A histidine at the very end of the chain marks this site on a putative pterin-4-alpha-carbinolamine dehydratase. Around it lies a mostly helical surface with a short strand alongside. The binder is an antibody Fv. Its residues are labelled heavy or light, and numbering runs sequentially along each chain.

Target sequence: MKLSEENCRPIEKGERPLSGSEVQELSREVPGWAQRNAAIEREFSFKDFSEAMEFVNTVAGLAASEDHHPDISIMYNKVGLRLETHKIGGLSRNDFILAAKIDEMKAH

Starting design: VH: QVQLVQSGAEVKKPGASVKVSCKASGYTSTSGFMHWVRQAPGQGLEWMGRILPATGFTKYAPRLQDRVTMTRDTSTSTVYMELSSLRSEDTAVYYCARLHNSDKTAYWGQGTTVTVSS VL: DVVMTQSPLSLPVTLGQPASISCKSSQSVLDDDGNDLLHWFQQRPGQSPRRLIYKASNRSSGVPDRFSGSGSGTDFTLKISRVEAEDVGVYYCMQQAYSYNTFGQGTRLEIK

Modelled complex:
Amino acid sequence: MKLSEENCRPIEKGERPLSGSEVQELSREVPGWAQRNAAIEREFSFKDFSEAMEFVNTVAGLAASEDHHPDISIMYNKVGLRLETHKIGGLSRNDFILAAKIDEMKAH
Amino acid sequence: QVQLVQSGAEVKKPGASVKVSCKASGYTSTSGFMHWVRQAPGQGLEWMGRILPATGFTKYAPRLQDRVTMTRDTSTSTVYMELSSLRSEDTAVYYCARLHNSDKTAYWGQGTTVTVSS
Amino acid sequence: DVVMTQSPLSLPVTLGQPASISCKSSQSVLDDDGNDLLHWFQQRPGQSPRRLIYKASNRSSGVPDRFSGSGSGTDFTLKISRVEAEDVGVYYCMQQAYSYNTFGQGTRLEIK
């Protein structure tokens, strides 16, 4: 089953972050996302501000439906997304699931 | 296996509305768009729009945006396309489709014939 | 609006011979990740369409290797290396690079 077909789950207290090898394996499924310490990030570019904001609002809806949210940065026609799981001080499978869903949504 | 099953054929009078359903059976991602495409007799394919089932977000073809509404029911894995103020030119086969640009197989419904006649 | 122009619109072909269909877009369909968001569909008589090629050159699952796609930017080609009787139908290109998707007019392939 592809990551984009999974759903995010609540993170339990005391759960450990993904290991380096687990992150490496999952990153192959979301190759446009770069690891930055305890997070994964990707920048998206659009033709204009209107299309960037359509993307942002759709990402927001998807994040709300999964109850897992990225940090969103908007610079005119560019949108930066950052995913991490603060509760565990690192990356969880949820971060990669949502990244895969965002990639699938962008592909239309 | 994923299947897209559409509602049955409809005969309508000009000025009426039609609502076609498309139910996904098997597993499909709600983060991928469902598209609607129609084909008038003897004509090519016309893209009507898309809906993201997870959120309800829609985008419609400009020619149709005043008359088309797409909705979903997340509890039944069903999307709908409603076309109002029907004209004879709206006589066509209406398809729902998953047209994701990944290595997944694209899926098409069986088509729904809508006939608009006086 | 992005206009997709196919040629030829009618393509009679002898069984076993190659066929080639052109699709040109009025604007580039290349995205910021380097992908050409141009897809090819086949519609056999009386059937729903099916996707043959996605992102210009990738065959969809279950599509025979006699079908291939090429091109970039605005100019694209679908090739059938050896036409079989089952290939009769109408072929459409579609762009997915902009807010609105658009299809080409279709190319009718017939066995002569």

Nothing here is measured in the lab: the structures are predicted, and each outcome is a model's judgement of the interface.

## Step 1: heavy Phe33 to Trp

With heavy Phe33 changed to Trp in CDR-H1, the design is far more likely to bind, by the model. The Phe rests against target Met105 and the terminal His108. Trp keeps both contacts, reaches target Thr58 and forms a hydrogen bond to the backbone of Met105. The indole probably suits this spot because it offers both a broader ring and an NH donor, which Phe lacks. This variant becomes the working design.

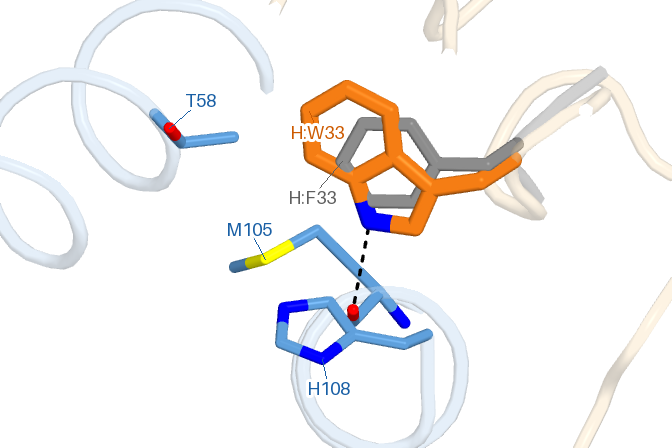
Heavy Phe33 to Trp, with the old side chain in gray, the new one in orange, and target Thr58, Met105 and His108 in blue. In every panel, a dashed line is a polar contact in that particular model; a bond that most other predictions lack is treated as absent in the text.

## Step 2: heavy Thr55 to Tyr

Changing heavy Thr55 to Tyr in CDR-H2 makes predicted binding less likely. Thr sits against target Gly61 and Leu62, whereas Tyr lies further along the helix, on Leu62 and Ser65. Heavy Tyr27 and Phe57 pick up contacts, but target Met105 loses its backbone hydrogen bond with heavy Ser31 and its packing with heavy Trp33. The bulky ring may shift CDR-H1 away from Met105. Thr stays.

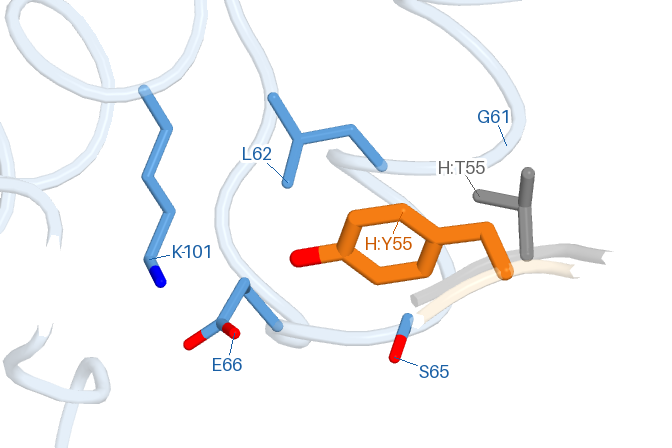
Heavy Thr55 to Tyr, shown with target Gly61, Leu62 and Ser65.

## Step 3: heavy Phe57 to Ser

Heavy Phe57 to Ser, also in CDR-H2, leaves the modelled chance of binding about the same. Both side chains only graze target Thr58, so the ring seems to contribute little in this design. The working design keeps Phe.

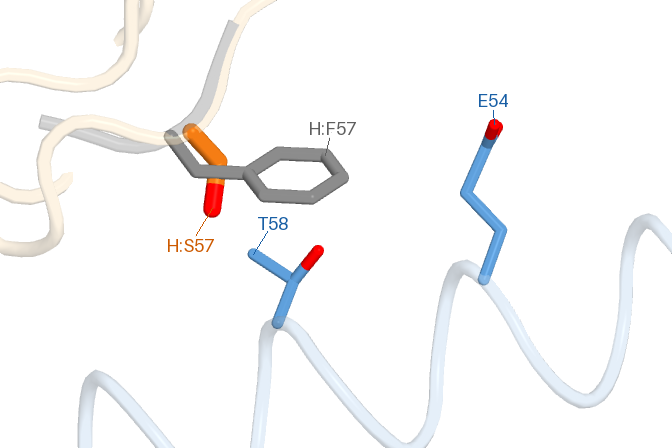
Heavy Phe57 to Ser beside target Glu54 and Thr58.

## Step 4: heavy Ala54 to Ile

For heavy Ala54 to Ile, the model finds binding about as likely as before. Ala only brushes target Leu62 and Ser65 from CDR-H2, while the longer Ile packs against both. The contacts do not explain why this added packing brings no benefit, and Ala is retained.

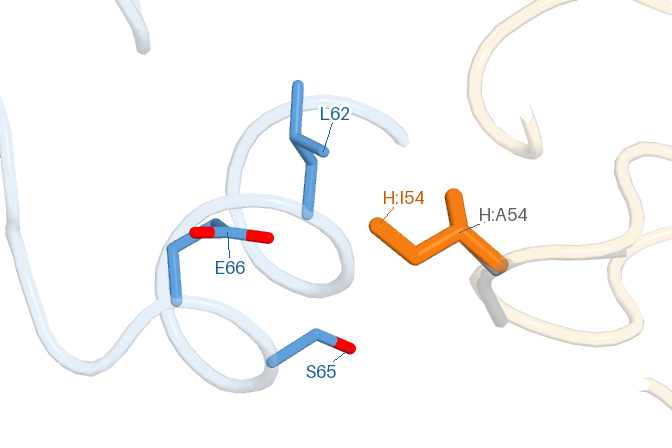
Heavy Ala54 to Ile near target Leu62, Ser65 and Glu66.

## Step 5: heavy Gly32 to Gln

The substitution of heavy Gly32 to Gln in CDR-H1 raises the predicted likelihood of binding. Gly, with no side chain, hardly meets target Glu104. Gln lies against that residue and hydrogen-bonds to it, although the salt bridge from heavy Arg98 to Glu104 is lost. An amide is a good donor to a carboxylate, and the new contact apparently outweighs the lost charge pair. Gln is carried forward.

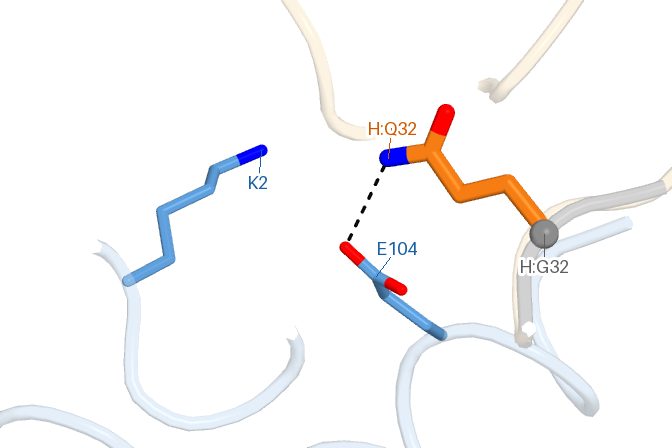
Heavy Gly32 to Gln, with target Lys2 and Glu104.

## Step 6: heavy Arg50 to Asn

Taking heavy Arg50 to Asn in CDR-H2 makes binding neither more nor less likely, by the model. Arg packs against target His108, which the shorter Asn scarcely reaches. Elsewhere, light Ser99 gains a hydrogen bond to target Glu51, and heavy Lys59 stops packing against target Glu54. These changes may offset one another. Arg remains.

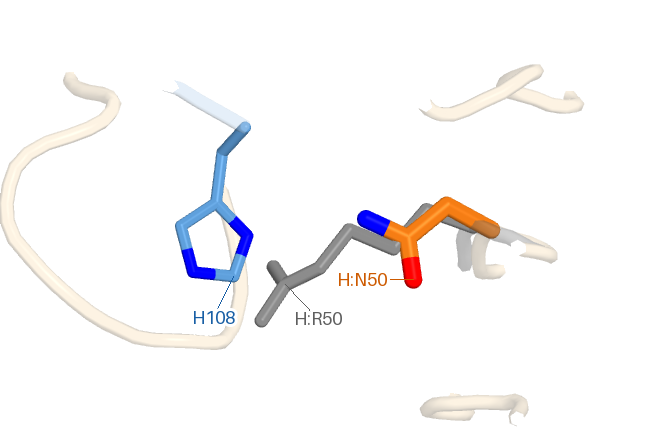
Heavy Arg50 to Asn next to target His108.

## Step 7: heavy His100 to Asn

Heavy His100 to Asn, in CDR-H3, gives a design the model considers more likely to bind. Both residues hydrogen-bond to the backbone of target Glu104, but the packing moves from target Glu104 and Ala107 to Ala107 and His108. Neighbouring heavy Asn101 also gains a backbone-to-backbone hydrogen bond with Ala107. The smaller polar side chain plausibly lets the loop settle against the end of the target chain. Asn joins the working design.

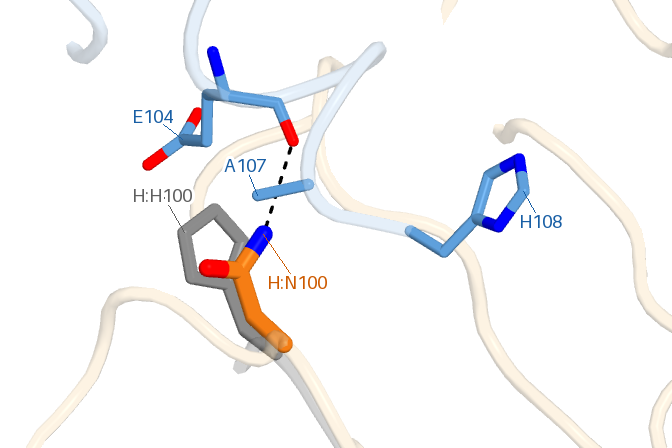
Heavy His100 to Asn among target Glu104, Ala107 and His108.

## Step 8: heavy Leu52 to Phe

When heavy Leu52 goes to Phe in CDR-H2, predicted binding becomes far less likely. Either side chain contacts target Met105, but the surrounding interactions change. Heavy Ser29 and Ser31 lose their hydrogen bonds to target Glu104, and Ser31 loses its backbone bond with Met105. New contacts with target Glu5, Lys101 and Glu104 do not compensate. The rigid ring may be too large to fit without displacing CDR-H1, and Leu is kept.

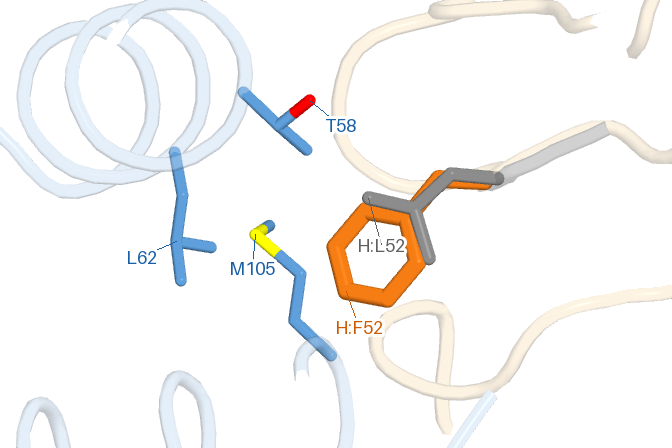
Heavy Leu52 to Phe, shown with target Thr58, Leu62 and Met105.

## Step 9: heavy His35 to Gln

Heavy His35 to Gln in CDR-H1 has no clear effect on the modelled likelihood of binding. Gln makes a hydrogen bond to the backbone of target His108 just as His does, which suggests that either polar group can fill the role. The working design is unchanged.

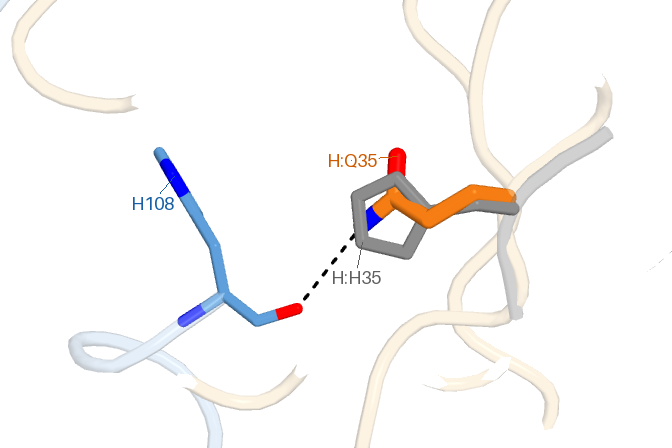
Heavy His35 to Gln beside target His108.

## Step 10: heavy Asn101 to Ser

After heavy Asn101 to Ser in CDR-H3, the model rates the design about equally likely to bind. Ser gives up the packing against target Ala107 but preserves the hydrogen bonding to its backbone. Those bonds probably matter more here than side-chain bulk. Asn stays in place.

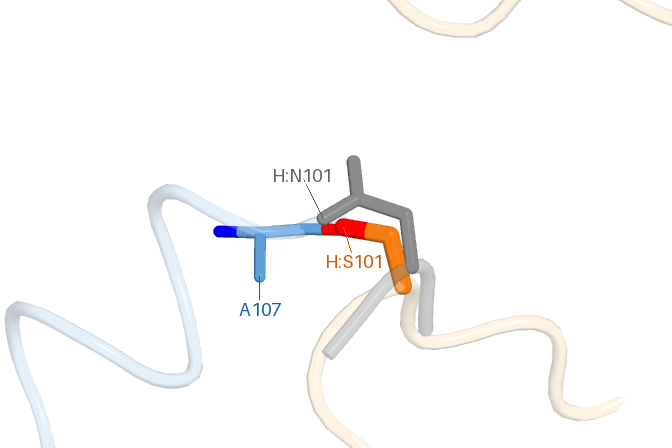
Heavy Asn101 to Ser next to target Ala107.

## Step 11: light Ser99 to Val

Light Ser99 to Val, in CDR-L3, leaves the design much less likely to bind, according to the model. Ser hydrogen-bonds to target Glu54 and, through its backbone, to target Glu51. Val makes neither bond and simply rests against Glu51. A branched hydrocarbon next to these acids probably hinders their hydration while offering no donor in return. Ser is retained.

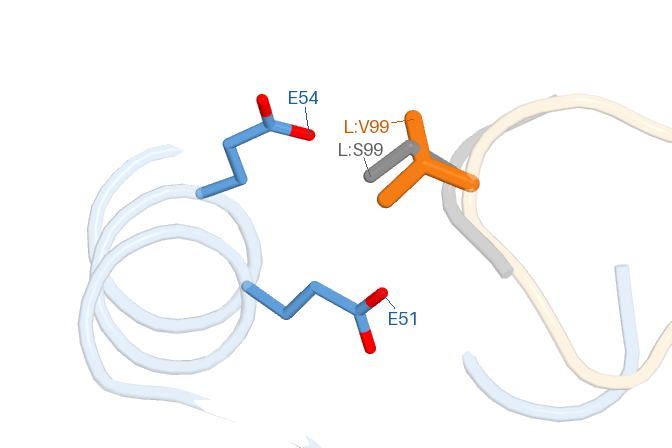
Light Ser99 to Val, with target Glu51 and Glu54.

## Step 12: light Asp33 to Tyr

Switching light Asp33 to Tyr in CDR-L1 lowers the predicted chance of binding. Asp forms a salt bridge with Arg42 on the target's strand, and Tyr trades it for hydrogen bonds to the backbone of target Glu43 and Ser45. Heavy-chain contacts also go, including Trp33 packing with target Thr58 and the Asp103 salt bridge to target Lys2. The original charge pair may help orient the whole Fv. Light Asp33 stays.

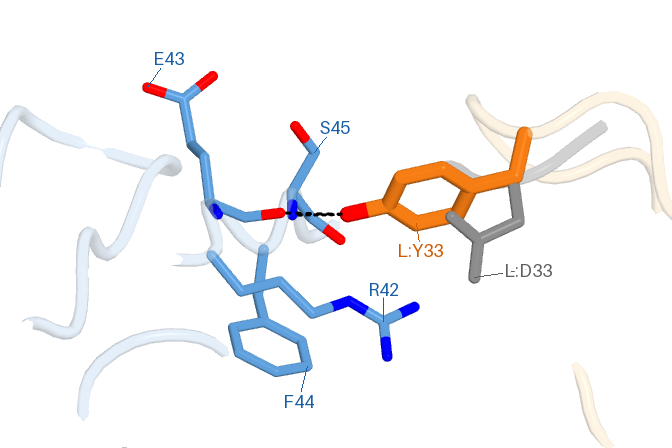
Light Asp33 to Tyr along target Arg42, Glu43, Phe44 and Ser45.

## Step 13: heavy Asn100 to Ile

With heavy Asn100 changed to Ile, the model judges binding far less likely. Asn bonds to the backbone of target Glu104 and touches Ala107 and His108, while Ile holds no consistent target contact. Heavy Asn101 loses its backbone-to-backbone bond with Ala107, and heavy Phe57 loses packing, although heavy Arg50 gains a salt bridge to target Glu54. Since His and Asn both make the Glu104 bond, this position appears to need a polar side chain. Asn is kept.

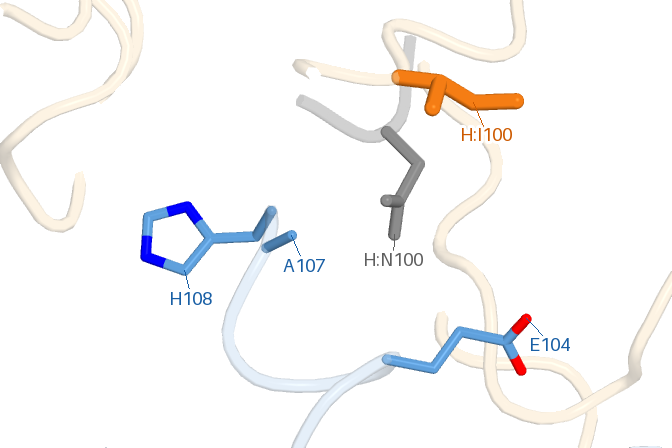
Heavy Asn100 to Ile near target Glu104, Ala107 and His108.

## Step 14: light Gln96 to Ile

Light Gln96 to Ile in CDR-L3 reduces the modelled likelihood of binding. Both residues lie against target His108, but with Ile, heavy Asn100 and Asn101 lose their hydrogen bonds to the target backbone at Glu104 and Ala107. Gln may therefore help hold CDR-H3 in position, and it remains in the working design.

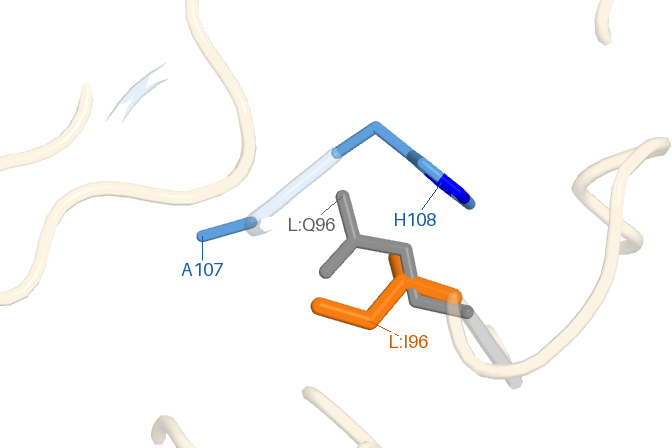
Light Gln96 to Ile beside target Ala107 and His108.

## Step 15: light Tyr98 to Trp

Changing light Tyr98 to Trp in CDR-L3 makes the design more likely to bind, by the model. Tyr leans on target Lys47. Trp instead sits among target Phe46, Glu51, Phe55, Met105, Lys106 and His108, with a hydrogen bond to the Glu51 backbone. Light Gln96 and Ala97 gain hydrogen bonds to His108, while heavy Asn100 stops packing there and light Leu30 and Ser99 lose backbone bonds to the target. Filling this partly aromatic pocket seems to outweigh those losses, and Trp is adopted.

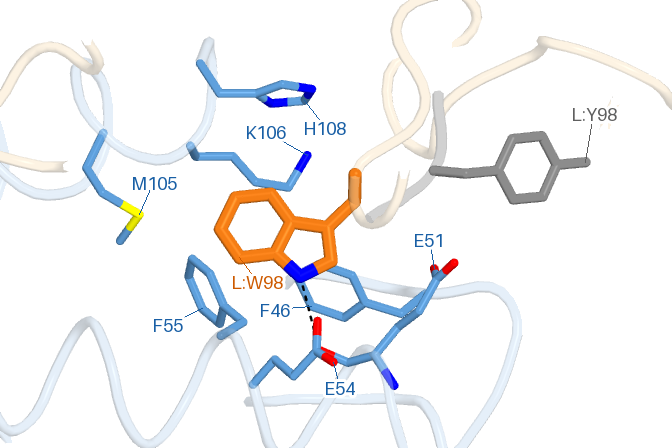
Light Tyr98 to Trp, with target Phe46, Glu51, Phe55, Met105, Lys106 and His108.

## What the predictions favor

The best design of the series carries heavy Gln32, Trp33 and Asn100 together with light Trp98. By the model, it is far more likely to bind than the starting design, and its interface is predicted with confidence.

Final design: VH: QVQLVQSGAEVKKPGASVKVSCKASGYTSTSQWMHWVRQAPGQGLEWMGRILPATGFTKYAPRLQDRVTMTRDTSTSTVYMELSSLRSEDTAVYYCARLNNSDKTAYWGQGTTVTVSS VL: DVVMTQSPLSLPVTLGQPASISCKSSQSVLDDDGNDLLHWFQQRPGQSPRRLIYKASNRSSGVPDRFSGSGSGTDFTLKISRVEAEDVGVYYCMQQAWSYNTFGQGTRLEIK

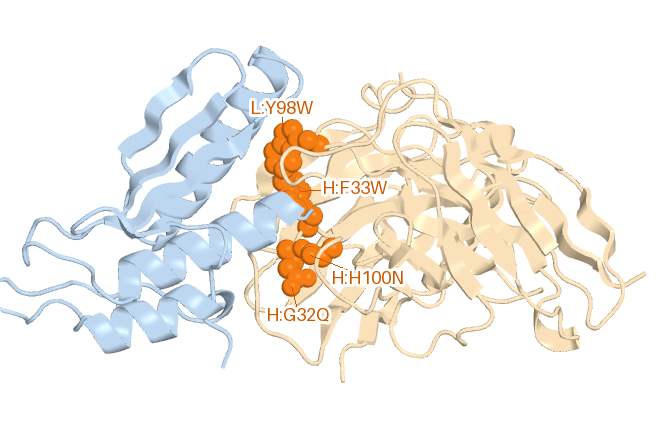
The whole final complex, with the target in pale blue, the binder in pale orange and the side chains that differ from the start as orange spheres.

The predictions favor a binder that surrounds the end of the target chain, from Glu104 to His108. Trp at heavy 33 and light 98 supplies broad packing against Met105 and His108, along with hydrogen bonds to the target backbone. Amide side chains suit the nearby positions: Gln at heavy 32 for target Glu104, Asn at heavy 100 for its backbone, and Gln at light 96 beside His108. Further out, the model prefers Ser at light 99 by target Glu51 and Glu54, and Asp at light 33 opposite target Arg42.

The substitutions tried at heavy 35, 50, 54, 57 and 101 make little predicted difference. The predictions argue against branched hydrophobic residues at heavy 100, light 96 and light 99, against aromatic rings in place of heavy Leu52 or Thr55, and against exchanging the acid at light 33 for Tyr.